User: An exposed phenylalanine sits on a helix of the target, a DHHA1 domain-containing protein from a Marinimicrobia bacterium. The binder is an antibody Fv, numbered sequentially along each chain.

Target: MGNILSNLTFECDNELAWFIIDKSTLDECDSTPEEVGGLTDFVRTIRGVEVALMILDSGHDTCRINYRSKGKYIINGIAKTLGGGGHPLAAGAVLEGSMETVLPKVLNETKQSLQEQKYQSK

Starting Fv: VH: QVQLQQSGPELVRPGVSVKISCKGSGHKKGMYVTHWVRQSHVKSLEWIGVILLDYGLANYNQRFKGKATMTVDKSSSTAYLELARLTSEDSAIYYCSRDRLGGVAHFEYWGQGTTLTVSS VL: DIMLTQSPLSLPVSLGDQASISCRSSQGLLYSNGNYDLEWYLQKPGQSPKLLIYKASNRFSGVPDRFSGSGSGTDFILKISRVEAEDLGVYYCFQSVMPPFTFGGGTKLEIK

Here is the predicted structure of the unmutated complex.
């Protein structure tokens, strides 16, 4: 039952925490989109984490992306680059593609943006 | 409605450990977190930490790292707070609070409190 | 840590008075979607705290409309338009923007 976070991965000196969910896992947990957003926000609260990222394979060749930030990094620009948007500390996007295609793209955009923001803050 | 029942009051000597329980009932489907909060005369309300009931994943207030250990038993909807190396400064009322992820607030349901008295 | 400073510490009132309770944060509390993650709780004597207001201005279900929350940035206010006996107790503000999550020191609403 509770294996959503079994693939939770930490990168960028533990500042980026990300995980993936497929639709069957979401259905097994009997979870709503609001609960999934709450889970991303919970992951953001982990010590050392500055940005939490969830990638949901919602089926029909579509993935949903959800970002939460503690404030060090602004993530709505990343979401906008991916065709979405939102608040500087909470944003998202919907992308066409399978997890296999979407995951590397989203991770690369995210890591690049965090690196750029970190460099500029120096 | 979620209802939370905490274990009874504890009177203990300094240096020992105690484990407080928080058993829940009446949950709707969904993922829940349990917060632990203590209330003393000196510092009023202090947030100890939060644990995700479904996975046992926890985040601690740094001030309680090493003092507090949170665990869960999802099958019984019970969360536990273990407090180690107790001193008189740990005397307080300890509350659990439970909230559904994606809910409107962070402390929607509260237990009745567990009074801990540490005396020599 | 984000520090929340409440004032006054004690607020003596007569029944029927308007009451205002201030909560000031050491940092801005703006978070997701333009919302301030600030909550207000009432703790009556001998009871656990109970939720009144979430996201700075939204009344929780069952909370009378004489309670209102407002504020932005770092400055937040809870108002009670006509104090009733059941409103007496200690009011706490709470932030959930950044761990460690923190409470204000409390404001005791009591009879003159």
């Amino acid at each position: 039952m509770g294996n959503i976070l079994s693939n939770l991965t930490f990168e960028c000196d533990n500042e980026l925490a990300w995980f993936i969910i497929d639709k069957s896992t979401l259905d097994e947990c009997d979870s709503t989109p609001e609960e999934v957003g709450g889970l991303t926000d919970f992951v953001r609260t982990i010590r050392g984490v500055e940005v939490a990222l969830m990638i949901l394979d919602s089926g029909h060749d579509t993935c949903r992306i959800n970002y939460r930030s503690k404030g060090k990094y602004i993530i709505n620009g990343i979401a906008k680059t991916l065709g979405g948007g939102g608040h500087p500390l909470a944003a998202g996007a919907v992308l066409e593609g399978s997890m296999e295609t979407v995951l590397p793209k989203v991770l690369n955009e995210t890591k690049q943006s965090l690196q750029e923001q970190k460099y500029q803050s120096k | 409605q979620v209802q939370l029942q905490q274990s009874g009051p504890e009177l203990v000597r300094p240096g020992v450990s105690v484990k407080i329980s928080c058993k829940g009932s009446g949950h709707k489907k969904g993922m829940y977190v349990t917060h632990w909060v203590r209330q003393s005369h000196v510092k009023s309300l202090e947030w100890i930490g939060v644990i995700l009931l479904d996975y046992g994943l926890a985040n601690y207030n740094q001030r309680f790292k090493g003092k507090a250990t949170m665990t869960v038993d999802k099958s019984s909807s019970t969360a536990y707070l273990e407090l180690a190396r107790l001193t008189s400064e740990d005397s307080a009322i300890y509350y659990c609070s439970r909230d559904r992820l994606g809910g409107v607030a962070h402390f929607e349901y509260w237990g009745q409190g567990t009074t801990l008295t540490v005396s020599s | 840590d984000i520090m929340l400073t409440q004032s006054p510490l004690s607020l003596p009132v007569s029944l029927g008075d308007q009451a205002s309770i201030s909560c000031r944060s050491s940092q801005g509390l703006l978070y997701s979607n333009g919302n301030y993650d600030l909550e207000w709780y009432l703790q009556k004597p001998g009871q656990s705290p109970k939720l009144l207001i979430y996201k700075a201005s939204n009344r929780f279900s069952g909370v009378p409309d004489r309670f209102s929350g407002s504020g932005s940035g770092t400055d937040f206010i809870l108002k009670i338009s006509r104090v009733e006996a059941e409103d007496l107790g200690v009011y706490y503000c709470f932030q959930s923007v950044m761990p460690p999550f923190t409470f204000g020191g409390g404001t005791k609403l009591e009879i003159k």

What can be known about this pair?

Advisor: Structures and outcomes here are all computed from modelled interfaces, never measured. Each step is compared with the incumbent, the best design so far. The starting Fv has no reliable pose on the target.

User: What does heavy-chain Lys29 to Arg, in CDR-H1, do?

Advisor: Without a pose, Lys29 has no known partners. The mutation is predicted to be neutral. Exchanging positive side chains leaves the placement uncertain, and lysine stays.

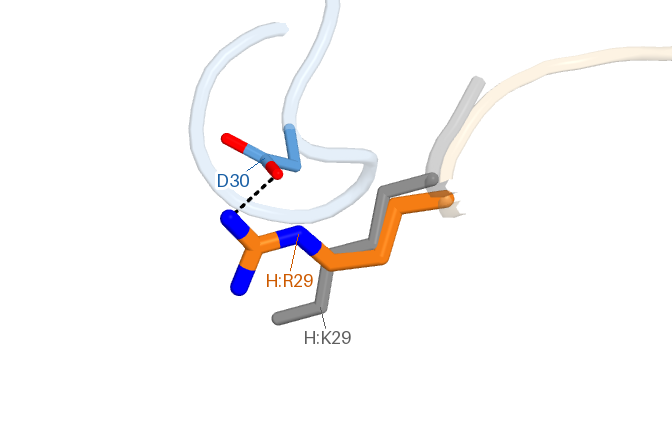
Heavy-chain Lys29 to Arg near target Asp30, with the old side chain gray, the new one orange and target residues blue. Here and below, any dashes link polar atoms that lie close in one sampled model; the discussion ignores those that don't recur across predictions.

User: And heavy-chain Thr34 to Met, in the same loop?

Advisor: Thr34 likewise has no contacts to assign. The modelled interface improves, and Met34 is kept. A credible pose emerges, although methionine makes no consistent contact with the target. It may support the loop from within.

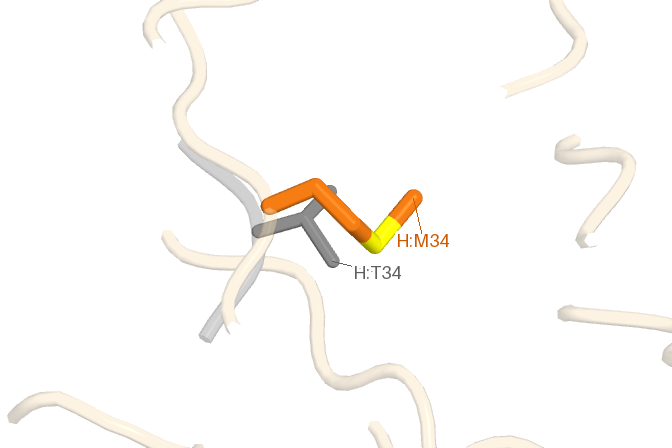
Heavy-chain Thr34 to Met, with no target residue close enough to draw.

User: What about heavy-chain Val104 to His?

Advisor: This CDR-H3 valine has no lasting target contact. The change is predicted to be harmless but is not adopted. Histidine stays clear too, and new packing between light-chain Tyr31 and target Asp41 brings no evident benefit.

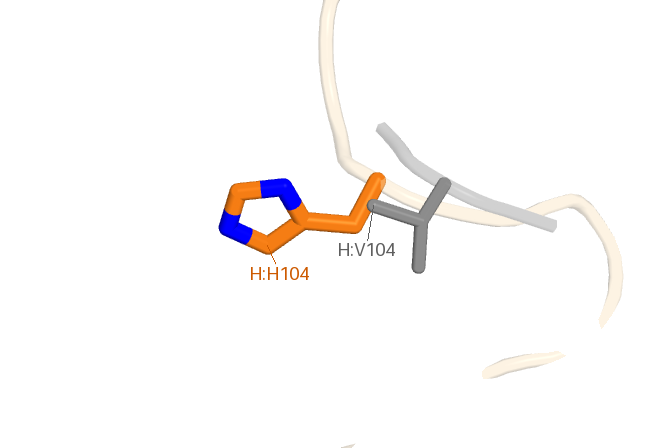
Heavy-chain Val104 to His, with no target residue in drawing range.

User: Suppose light-chain Tyr31 to Pro?

Advisor: The CDR-L1 tyrosine hydrogen-bonds to target Asp41 and lies against target Arg44. Proline gives a poorer predicted binder, with no dependable pose. It lacks the hydroxyl and broad ring that presumably suit this charged patch, so tyrosine remains.

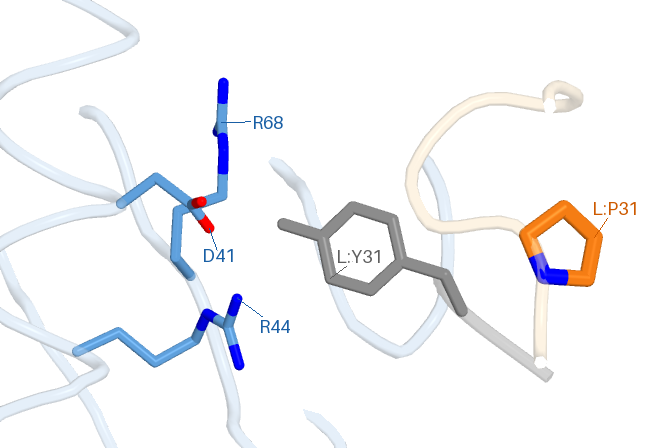
Light-chain Tyr31 to Pro beside target Asp41, Arg44 and Arg68.

User: How does heavy-chain Leu101 to Met fare?

Advisor: Leu101, in CDR-H3, rests on the target helix at Gly38 and Leu39. The modelled interface deteriorates sharply, and leucine stays. The pose becomes uncertain, perhaps because a long, flexible side chain fits this surface less snugly than a branched one.

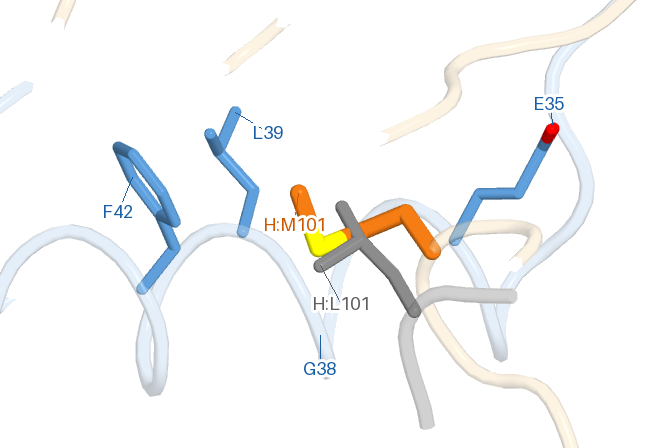
Heavy-chain Leu101 to Met with target Glu35, Gly38, Leu39 and Phe42.

User: And next door, heavy-chain Gly102 to Pro?

Advisor: The glycine grazes target Glu34 and Gly38. Proline is predicted to be strongly deleterious and is dropped. No clear pose survives; its ring may crowd the helix or constrain the loop.

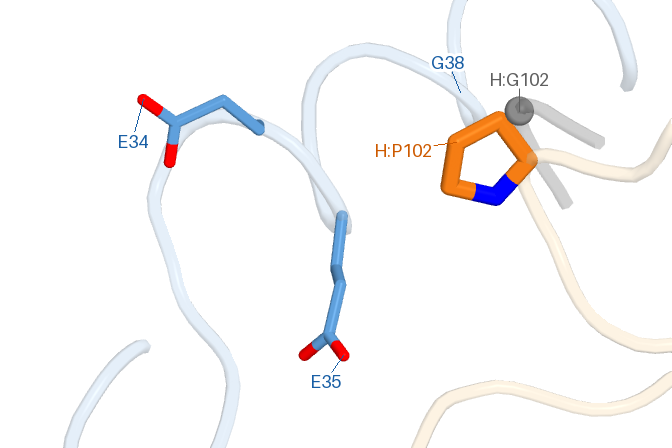
Heavy-chain Gly102 to Pro near target Glu34, Glu35 and Gly38.

User: What happens with heavy-chain Tyr55 to Ala?

Advisor: This CDR-H2 tyrosine hydrogen-bonds to the target's Met1 backbone and presses against its Met1, Gly2 and Leu5. The mutation is expected to enhance affinity and joins the incumbent. Alanine touches target Asn3, while heavy-chain Lys29 gains packing with target Asp30, and heavy-chain Leu52 with target Leu5. Removing the ring may let neighbouring residues settle closer.

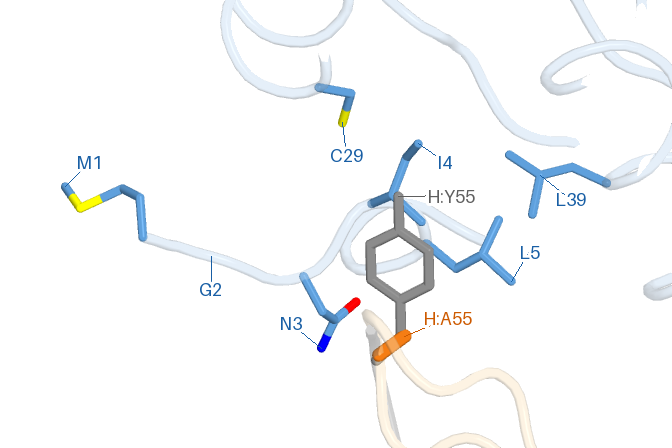
Heavy-chain Tyr55 to Ala by target Met1 through Leu5, Cys29 and Leu39.

User: What of heavy-chain Val33 to Trp?

Advisor: Val33, in CDR-H1, sits against target Phe42, the exposed phenylalanine. Tryptophan makes a far poorer predicted binder, so valine stays. The Fv loses its defined placement, probably because the indole is too large for this space.

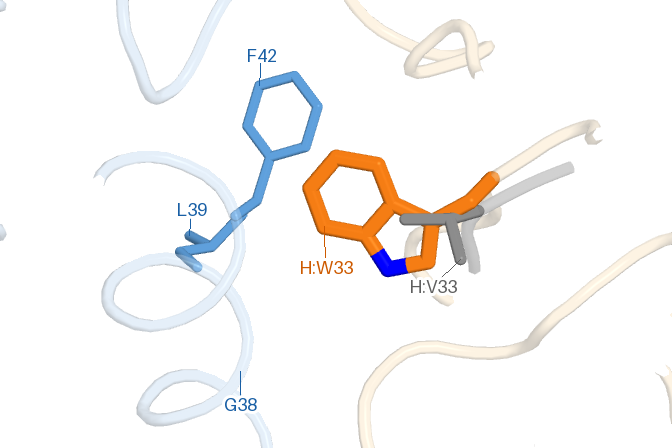
Heavy-chain Val33 to Trp facing target Gly38, Leu39 and Phe42.

User: And heavy-chain Met31 to Ile?

Advisor: This CDR-H1 methionine contacts target Ile4, Glu35 and Leu39, and its backbone hydrogen-bonds to that glutamate. The change is predicted to be beneficial and carries forward. Isoleucine keeps target Ile4 and Leu39 and trades Glu35 for Cys29 and Val36. A branched hydrocarbon plausibly suits these nonpolar neighbours enough to offset the lost bond.

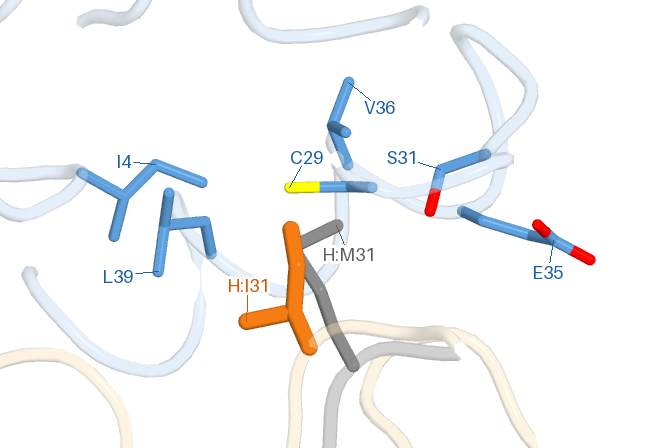
Heavy-chain Met31 to Ile among target Ile4, Cys29, Glu35, Val36 and Leu39.

User: Does light-chain Ser32 to Ala matter?

Advisor: The CDR-L1 serine brushes target His87 and Ala90. The modelled interface is essentially unchanged, and serine stays. Alanine just reaches target Ala90, suggesting the hydroxyl contributes little.

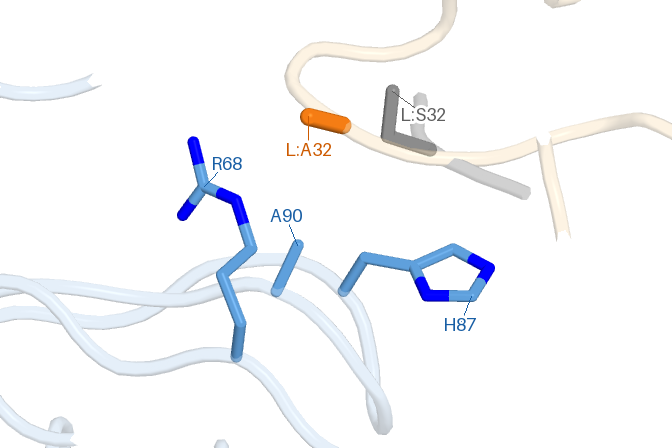
Light-chain Ser32 to Ala near target Arg68, His87 and Ala90.

User: How about heavy-chain Leu52 to Glu?

Advisor: Leu52, in CDR-H2, nestles against target Leu5, Leu39 and Phe42. Glutamate is expected to reduce affinity greatly and is discarded. No convincing pose remains, likely because burying a charge among hydrophobic side chains is costly.

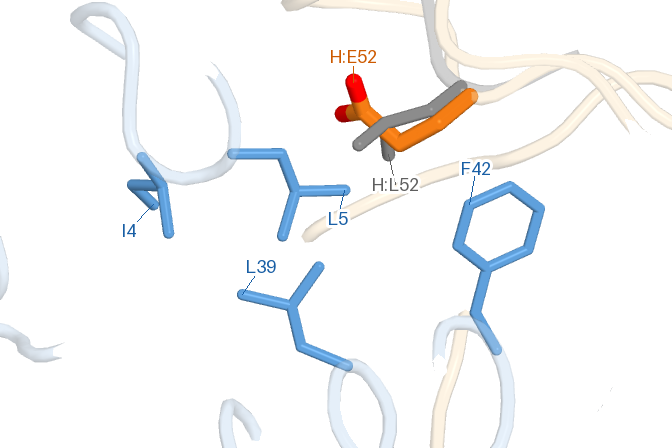
Heavy-chain Leu52 to Glu with target Ile4, Leu5, Leu39 and Phe42.

User: And heavy-chain Asn59 to Tyr?

Advisor: This CDR-H2 asparagine hydrogen-bonds to target Thr45 and packs against it and target Ile46. The mutation is predicted to be very harmful, so asparagine remains. The pose is no longer reliable; a bulky ring probably cannot reproduce the amide's short-range bond.

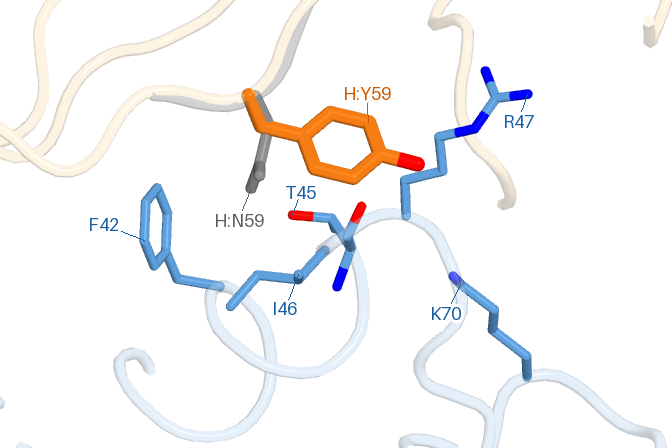
Heavy-chain Asn59 to Tyr, laid onto the earlier pose, with target Phe42, Thr45, Ile46, Arg47 and Lys70.

User: What does heavy-chain Leu101 to Ile do?

Advisor: Leucine still lies on target Gly38 and Leu39. Isoleucine gives a better predicted binder, which becomes the incumbent. Its partners are the same, so contacts alone don't explain the gain. Branching nearer the backbone may refine the fit.

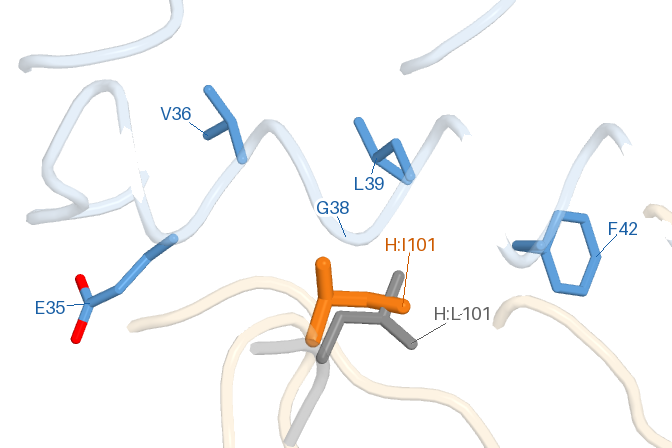
Heavy-chain Leu101 to Ile against target Glu35, Val36, Gly38, Leu39 and Phe42.

User: And light-chain Ser32 to Ala in this background?

Advisor: Serine now only skims target Ala90. The mutation is predicted to be neutral and is left out. Alanine lightly touches target Arg68, His87 and Ala90, apparently too loosely to matter.

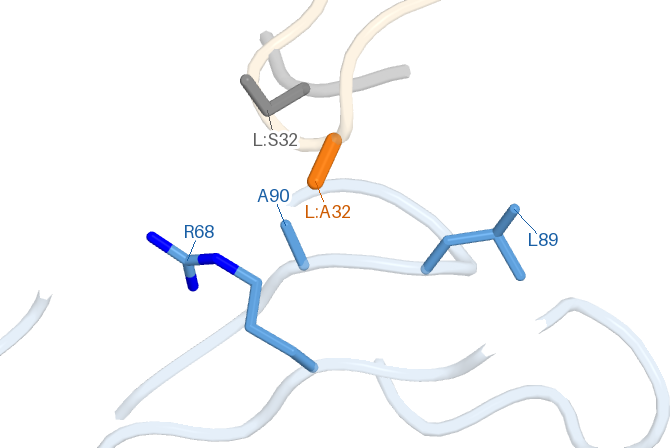
Light-chain Ser32 to Ala beside target Arg68, Leu89 and Ala90.

User: What about heavy-chain Gly102 to Ser?

Advisor: Here glycine makes glancing contact with target Glu35 and Gly38. The modelled interface deteriorates, and glycine stays. Serine packs against target Glu35, but the backbone hydrogen bond between heavy-chain Gly30 and target Cys29 disappears. Together with the proline result, this suggests the loop needs glycine's smallness or flexibility.

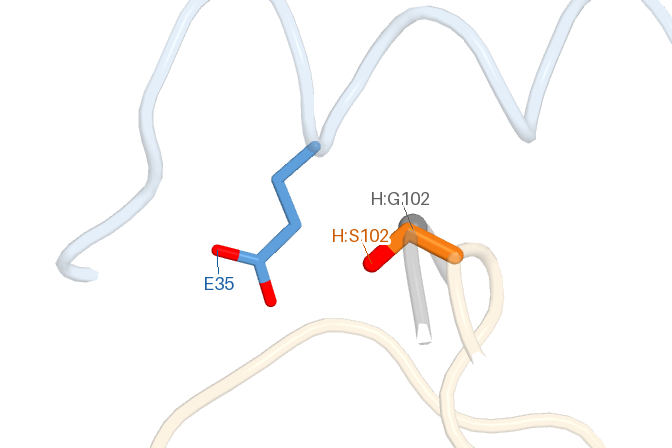
Heavy-chain Gly102 to Ser next to target Glu35.

User: And heavy-chain Ile101 to Tyr?

Advisor: Isoleucine covers target Gly38 and Leu39. Tyrosine is predicted to be severely deleterious and is not kept. As with methionine, the pose becomes doubtful, suggesting that this spot favors compact, branched shapes over longer ones.

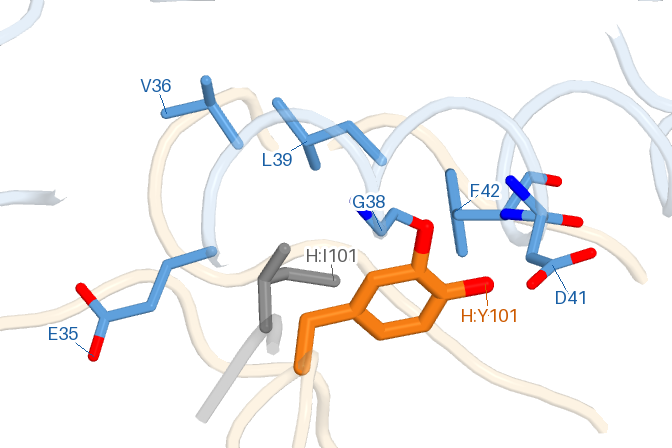
Heavy-chain Ile101 to Tyr with target Glu35, Val36, Gly38, Leu39, Asp41 and Phe42.

User: How does heavy-chain Val104 to His fare on this incumbent?

Advisor: Valine still has no consistent target partner. The modelled interface holds level, and valine stays. Histidine finds no partner either, so the position seems peripheral.

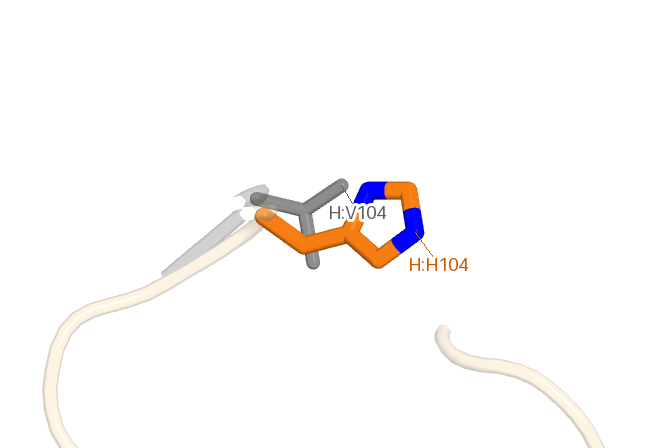
Heavy-chain Val104 to His, with no target residue near enough to show.

User: Which design is best overall?

Advisor: It carries the heavy-chain mutations Met31 to Ile, Thr34 to Met, Tyr55 to Ala and Leu101 to Ile. It is a far better predicted binder than the start, although confidence in its interface is only moderate.

Final Fv: VH: QVQLQQSGPELVRPGVSVKISCKGSGHKKGIYVMHWVRQSHVKSLEWIGVILLDAGLANYNQRFKGKATMTVDKSSSTAYLELARLTSEDSAIYYCSRDRIGGVAHFEYWGQGTTLTVSS VL: DIMLTQSPLSLPVSLGDQASISCRSSQGLLYSNGNYDLEWYLQKPGQSPKLLIYKASNRFSGVPDRFSGSGSGTDFILKISRVEAEDLGVYYCFQSVMPPFTFGGGTKLEIK

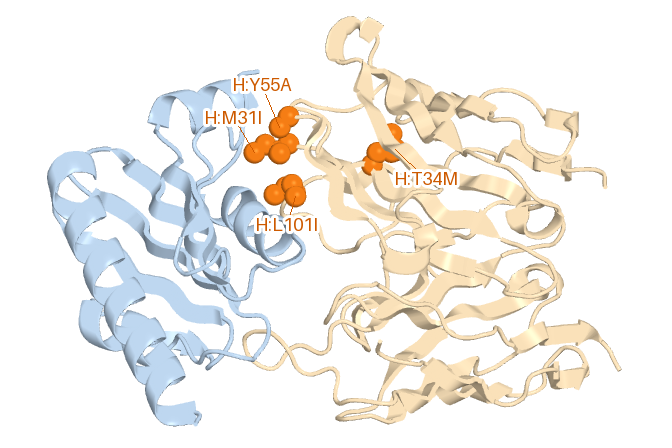
The final complex, with the target pale blue, the binder pale orange and side chains that differ from the start as orange spheres.

User: What does this target want from a binder?

Advisor: The predictions favor compact, branched hydrophobic side chains around target Leu39 and Phe42: heavy-chain Ile31, Val33, Leu52 and Ile101. Heavy-chain Val50 and Leu57 also meet that phenylalanine, though neither is varied here.

Around this core they favor polar partners, with heavy-chain Asn59 bonding to target Thr45 and light-chain Tyr31 to target Asp41 and Arg44. Contacts untested by mutation include heavy-chain Arg100's salt bridge with target Glu35, heavy-chain Asp54's bond to the target Ile4 backbone, and CDR-L3's packing on target Thr45 and Lys70.

In the heavy chain, the models also prefer Gly102, a small residue at 55 and Met34, which appears to act indirectly. They disfavor charge at heavy-chain 52, large rings at heavy-chain 33, 59 and 101, methionine at heavy-chain 101, and proline at heavy-chain 102 or light-chain 31.